# Substitutions in a nanobody against a SmpA/OmlA lipoprotein

The target is a lipoprotein SmpA/OmlA domain-containing protein from Rhodocyclales. The site lies mostly on its strands, where small and hydrophobic side chains sit among basic ones. All structures and outcomes here come from computation, not experiment.

Target sequence: MIVVAMFALTACASHGTRFDMADVEAMQPGVTTYDEAVQKLGKPKAQNFAADGSKTVTWIYATALGARGTKIAFDKDGKMVRIMSKVE

Starting nanobody (VHH): QVQLQESGGGLVQAGGSLRLSCAASGSIGRILSMGWYRQAPGKEREFVATIFSGGETDYADSVKGRFTISRDNAKNTVYLQMNSLKPEDTAVYYCAVDVLYRDGLVVIQDYWGQGTQVTVSS

This is the structural model for those sequences.
Amino acid sequence: MIVVAMFALTACASHGTRFDMADVEAMQPGVTTYDEAVQKLGKPKAQNFAADGSKTVTWIYATALGARGTKIAFDKDGKMVRIMSKVE
Amino acid sequence: QVQLQESGGGLVQAGGSLRLSCAASGSIGRILSMGWYRQAPGKEREFVATIFSGGETDYADSVKGRFTISRDNAKNTVYLQMNSLKPEDTAVYYCAVDVLYRDGLVVIQDYWGQGTQVTVSS
Repeated sequence: MIVVAMFALTACASHGTRFDMADVEAMQPGVTTYDEAVQKLGKPKAQNFAADGSKTVTWIYATALGARGTKIAFDKDGKMVRIMSKVE
Repeated sequence: QVQLQESGGGLVQAGGSLRLSCAASGSIGRILSMGWYRQAPGKEREFVATIFSGGETDYADSVKGRFTISRDNAKNTVYLQMNSLKPEDTAVYYCAVDVLYRDGLVVIQDYWGQGTQVTVSS
């Protein structure tokens, strides 16, 4: 069945964990924690830590057809501060 | 590589206005956001405003209603209109952009300007 082979090729071309941008948009500044963000979005691509203990965290899910990504700031207590970048 | 050039800083009396500009040039991928941060002497750098590629904006509470961010996509330039300036707005203002690259690896890379001084006298 040619259709089955096409699905397998598409699955093999992905990078990162699939996530929905709706889950990003639903996060609440001051409330959503980093751990909750990992539960919703999966393993982050990168983290950058500041001296004050805050960090910025990047999630990317990319396929041959496009990329979905976000960069989110978290304060020193692990609470979401703002969405810094998004692409869908 | 991307280079950012800020301009429009200077000395202004309280209650006055300034307009900052930041032009992005170089090997530009897809710009996801452009924004402004500031750092006053003895303080940590703080967020001021950002504009996303889709046109949505976000502001720090301390500047809402006084500052307006906008951009010119044709020139890859972001602006910060600063009205009703206060001495507390005195800082070095930095332009920052996030750029998506799909050149082998897929990454979101940030770039920063060297800053422009804004001084608000009483």

Numbering runs sequentially along each chain and follows no antibody scheme. The binder's CDR1 and CDR2 loops lie along target I83 to V87, while CDR3 reaches across target T58, I60, A67 and K71. Each mutant is made from the best design so far, initially this starting nanobody, and compared with it.

## CDR3 and the target's C-terminal strand

The first mutant combines D58N in CDR2 with R102L, I108L and D110E in CDR3. Binder R102 hydrogen-bonds to the backbone of target T63 and G66, and I108 rests on target T58 and I60. Binder D58 and D110 only graze target R82 and K71, respectively. The predicted interaction with the target suffers greatly. E110 gains a salt bridge to target K71, but the pose shifts, L102 makes no hydrogen bonds and L108 loses target I60. Together, the losses may outweigh the new charge pair.

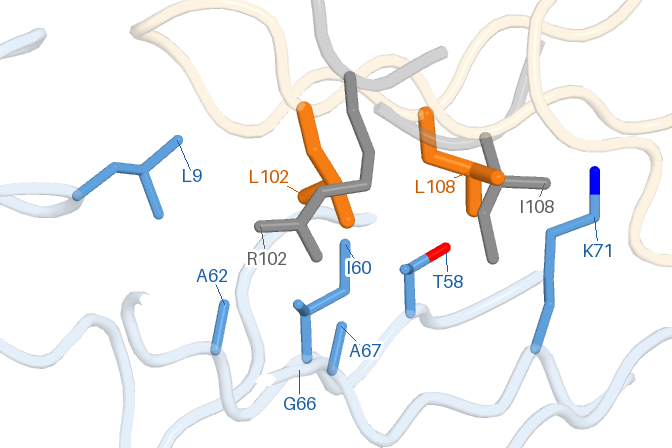
R102L and I108L near target T58, I60, G66 and A67, with old side chains gray, new ones orange and target residues blue. Only one of the repeated predictions is pictured each time, with dashes for its possible hydrogen bonds; only those that persist from model to model count as bonds in the text.

Next come L32I and S33P in CDR1, F52G in CDR2 and V106I in CDR3. Binder L32 touches target S85 and V87, and S33 hydrogen-bonds to target S85 and the M84 backbone. F52 covers target I83 to K86, and V106 meets target I60 and A62. For predicted binding, the set is highly detrimental. No reliable pose emerges. Proline lacks serine's hydroxyl and glycine has no side chain, so the grip on the strand plausibly fails.

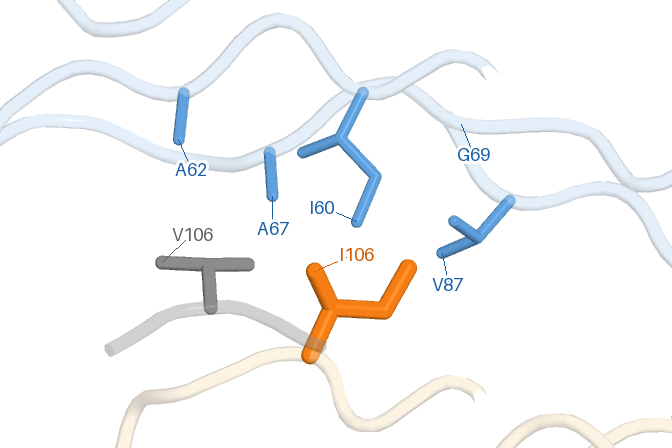
V106I, laid onto the earlier design's pose, near target I60, A62 and V87.

R102Q and I108S replace the arginine bonded to target T63 and G66 and the isoleucine resting on target T58 and I60. In this mutant, the modelled interaction is greatly weakened. Both new side chains only brush those residues. Serine is probably too small and polar to cover the hydrophobic patch, though its effect cannot be separated from the glutamine's.

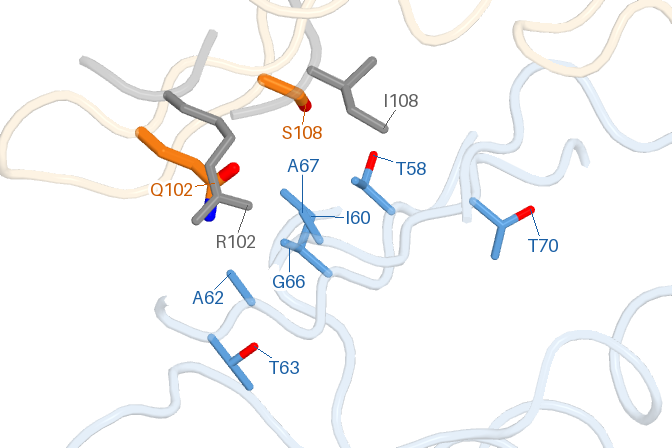
R102Q and I108S beside target T58, I60, T63 and G66.

F52L trims the ring lying along target I83 to K86, and D110N neutralizes an acid at the fringe of target K71. For this binder, the pair is predicted to be about binding-neutral, and it is not kept. L52 packs against target K86 alone, while binder D58 gains a salt bridge to target R82, which may offset the smaller footprint.

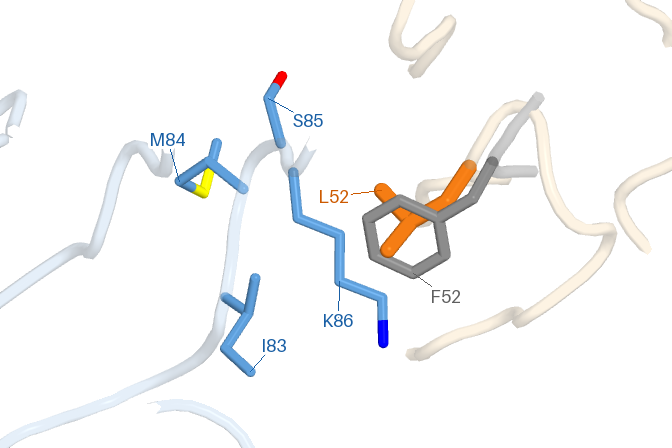
F52L against target I83, M84, S85 and K86.

S33L, F52G, D58Q and L100M all face the same stretch of target. S33 bonds to target M84 and S85, F52 spans target I83 to K86, D58 skims target R82 and L100 touches target V87. Bottom line on this set: far poorer predicted binding. The binder cannot be placed with confidence. As before, changing S33 while removing the side chain at 52 may undo the strand contacts.

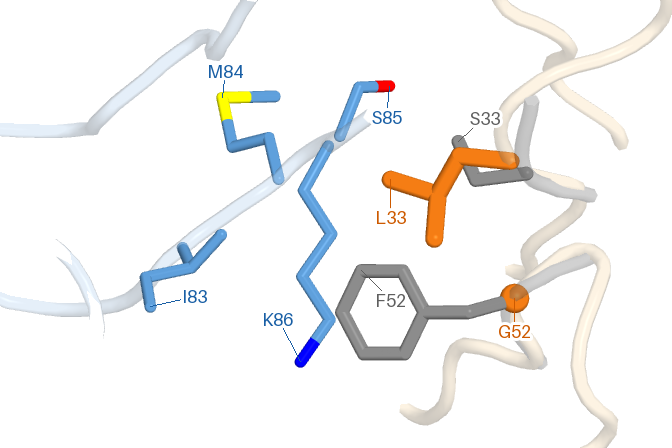
F52G and S33L, laid onto the earlier design's pose, beside target I83 to K86.

## Target S85, V87 and the turn from T63 to A67

L32N and R102Q put amides in place of the leucine on target S85 and V87 and the arginine bonded to target T63 and G66. The computed interaction suffers badly. N32 keeps only target V87, and Q102 only the bond to target T63. Binder S33 also loses its bond to target S85, so several small losses may be adding up.

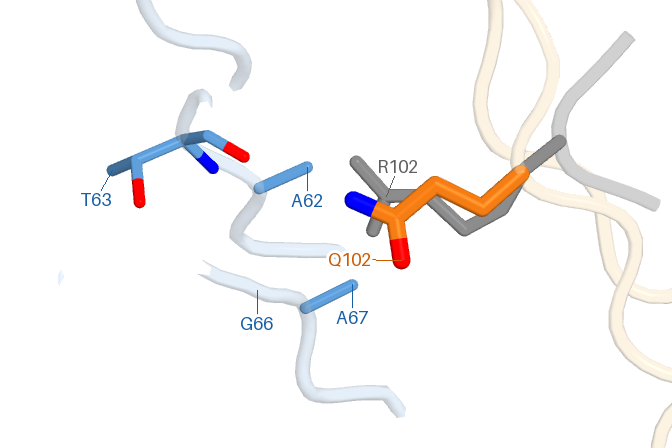
R102Q near target A62, T63, G66 and A67.

R102P and I108F change the arginine at the target's turn and the isoleucine on target T58 and I60. For binding, the pair is predicted to be strongly detrimental. P102 has no lasting target contact, while F108 spreads onto target G69, T70 and K71. The proline may distort CDR3, or the ring may fit poorly despite its reach.

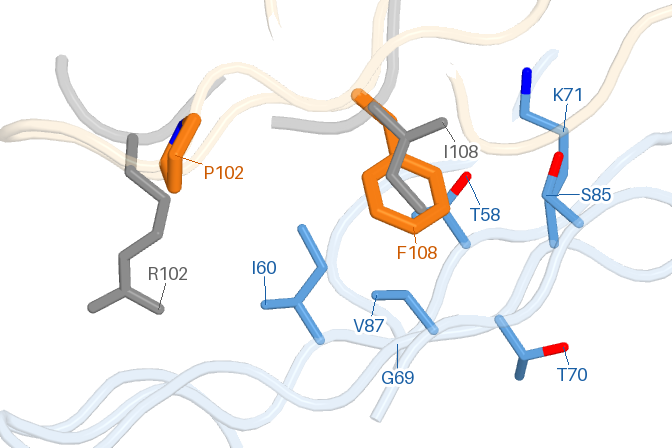
I108F and R102P, with target T58, I60, G69, T70 and K71.

L32T and R102N again replace the leucine on target S85 and V87 and the arginine bonded to target T63 and G66. In this mutant, the predicted interaction is strengthened, and it becomes the best design so far. T32 hydrogen-bonds to target S85 while still touching V87, and N102 only skims the turn. Binder R30 and S53 gain bonds to the backbone of target E88 and K86, respectively, although S33 loses its bond to target S85. Threonine's hydroxyl and methyl may suit this half-polar spot, but neither substitution is tested alone.

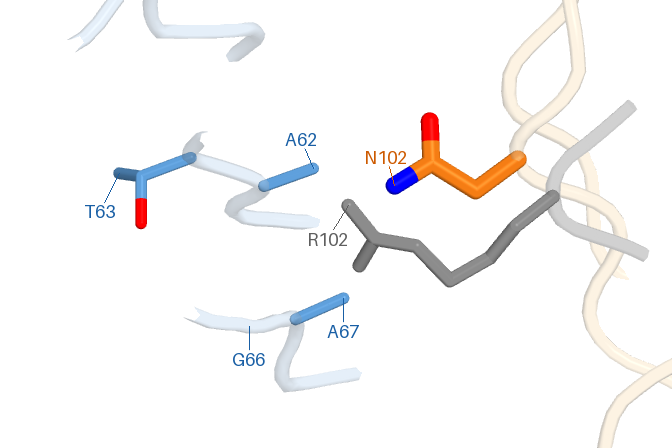
R102N near target A62, T63, G66 and A67.

With T32 and N102 carried forward, the next mutant adds F52T, S53Y, V107N and D110R. F52 lies along target I83 to K86 and S53 bonds to the target K86 backbone, while V107 and D110 graze target I60 and K71. For this binder, the set is expected to hinder binding severely. There is no dependable pose to explain why. Lost CDR2 packing, crowding by tyrosine and repulsion between R110 and target K71 are all possible.

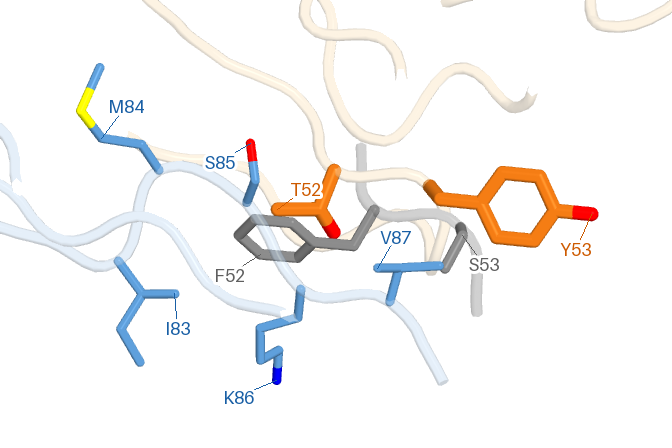
F52T and S53Y beside target I83 to V87.

## The face around target I60 and K45

L100F and V106P alter two CDR3 residues that both rest on target I60 in the best design so far. V106 also touches target H15 and bonds through its backbone to target K45. Bottom line on the pair: improved predicted binding, and both are kept. F100 spans target I60, A67 and V87, while P106 sits against target H15, I60 and A62. Binder I108 trades target I60 for T70. The phenyl ring probably covers this hydrophobic surface more fully, and proline may steady the loop.

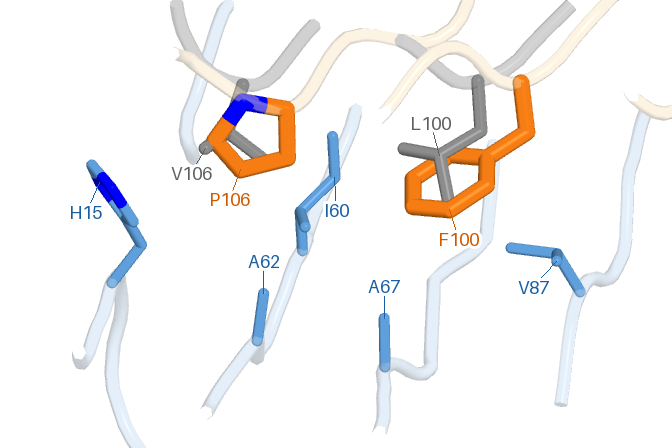
V106P and L100F against target H15, I60, A62, A67 and V87.

L105V shortens a CDR3 residue that brushes target H15 and K45, and I108W enlarges the one on target T58 and T70. The modelled interaction suffers, so neither is kept. V105 only grazes target H15, whereas W108 reaches widely, adding target I60, G69, K71 and S85 to V87. These contacts do not explain the decline, though fitting so large a ring may carry a cost.

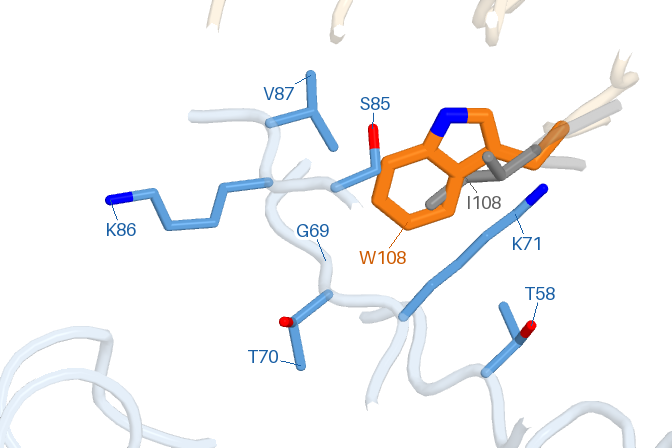
I108W among target T58, G69 to K71 and S85 to V87.

T32L and N102R restore starting residues, alongside F52L and L105D. T32 bonds to target S85, F52 covers target I83 to K86, N102 skims target A62 and A67, and L105 brushes target H15 and K45. For predicted binding, the set is beneficial, giving a new best design so far. D105 forms a salt bridge with target K45, R102 regains its bonds to the turn and L32 lies along target S85 to V87. L52 keeps only target K86, and binder D58 again pairs with target R82. Better charge matching is a plausible reason, but no single substitution can take the credit.

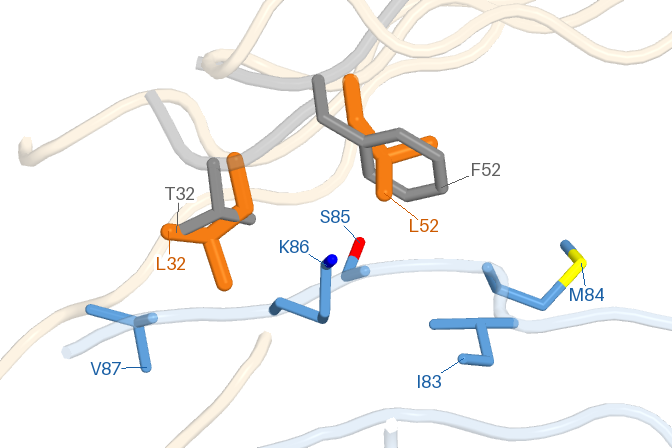
F52L and T32L along target I83 to V87.

## The target's lysines and their neighbors

D98V and D105F make two CDR3 acids hydrophobic. D98 has a salt bridge to target K71 and a hydrogen bond to target S85, and D105 pairs with target K45. In this mutant, the computed interaction is much weakened. V98 merely touches target S85, and F105 rests on target H15. Binder D110 picks up target K71, apparently without making up the loss. Since earlier designs manage with leucine at 105, losing D98 is the likelier cause.

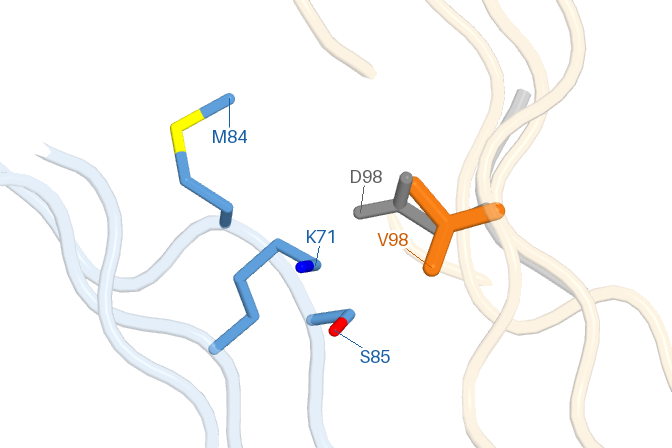
D98V near target K71, M84 and S85.

R102S and D105N replace the arginine bonded to target T63 and G66 and the aspartate paired with target K45. For this binder, the pair is roughly binding-neutral in the prediction, and it is not adopted. S102 makes no persistent contact, while N105 holds target K45 through a hydrogen bond. This suggests that the arginine's contacts are dispensable here and that a neutral polar partner can serve the lysine.

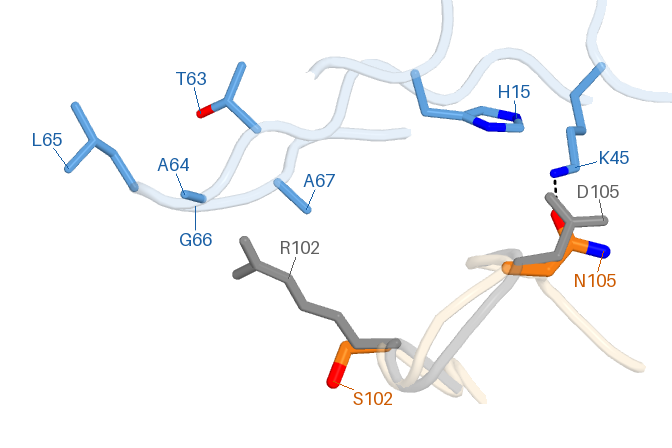
R102S and D105N near target H15, K45 and T63 to A67.

R30Y changes a CDR1 residue lying on target V87, and I108P changes the one on target T58 and T70. Bottom line on these two: much poorer modelled binding. Y30 touches target A67 and V87, and P108 meets target A46, T58 and I60. Binder L32 rearranges, and S33 loses its bond to the target M84 backbone. Either substitution may be disturbing how CDR1 sits on the strand.

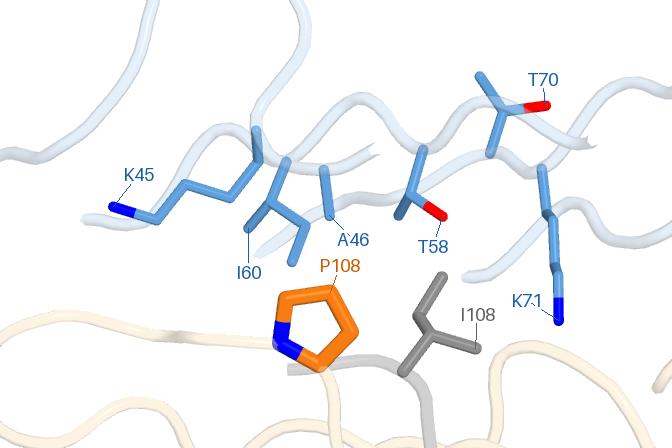
I108P near target A46, T58, I60 and T70.

S33D, R102I, D105G and I108P are made together. S33 bonds to target M84 and S85, R102 to target T63 and G66, and D105 to target K45, while I108 rests on target T58 and T70. The predicted interaction suffers heavily. No trustworthy pose is found, perhaps because several polar contacts change while glycine and proline reshape CDR3.

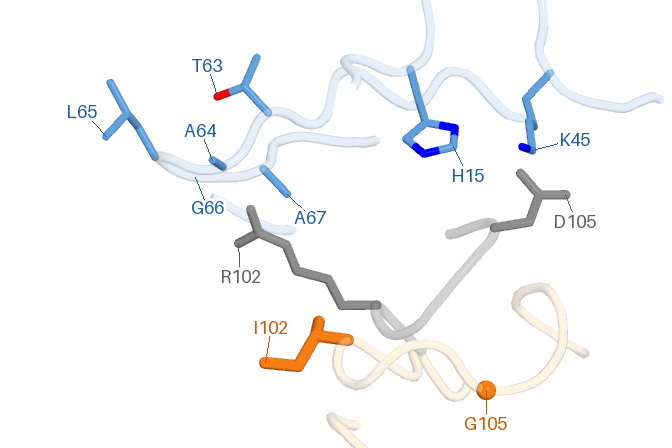
R102I and D105G, laid onto the earlier design's pose, near target H15, K45 and T63 to A67.

## The whole interface

The overall best is the mutant made with T32L, F52L, N102R and L105D. Its net changes from the start are F52L, L100F, L105D and V106P. It is predicted to bind far better than the starting nanobody, with a confidently modelled interface.

Final sequence: QVQLQESGGGLVQAGGSLRLSCAASGSIGRILSMGWYRQAPGKEREFVATILSGGETDYADSVKGRFTISRDNAKNTVYLQMNSLKPEDTAVYYCAVDVFYRDGDPVIQDYWGQGTQVTVSS

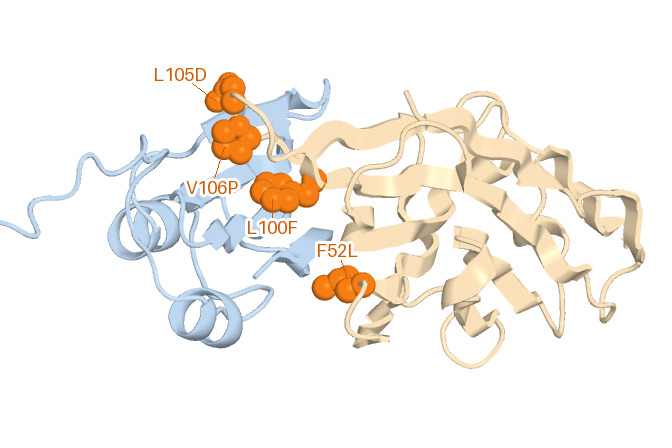
The final complex, with the target pale blue, the binder pale orange and side chains that differ from the start as orange spheres.

Because every mutant carries several substitutions, the preferences at single positions are inferences. The predictions favor a binder that holds the target's C-terminal strand with a small hydrogen-bonding serine at 33, leucine or threonine at 32, and leucine or phenylalanine at 52. They favor hydrophobic cover of target I60 and its surroundings by binder F100, P106 and I108. The target's basic residues are met by acids: binder D98 at K71, E56 at K86, D58 at R82 and D105 at K45, where asparagine also appears to serve. Binder position 102 can hold arginine, asparagine or serine, depending on the accompanying changes.

The predictions disfavor mutants that replace binder S33 or D98, shrink position 52 to glycine or threonine, or exchange I108 for leucine, serine, proline or an aromatic ring, even when that ring touches more of the target.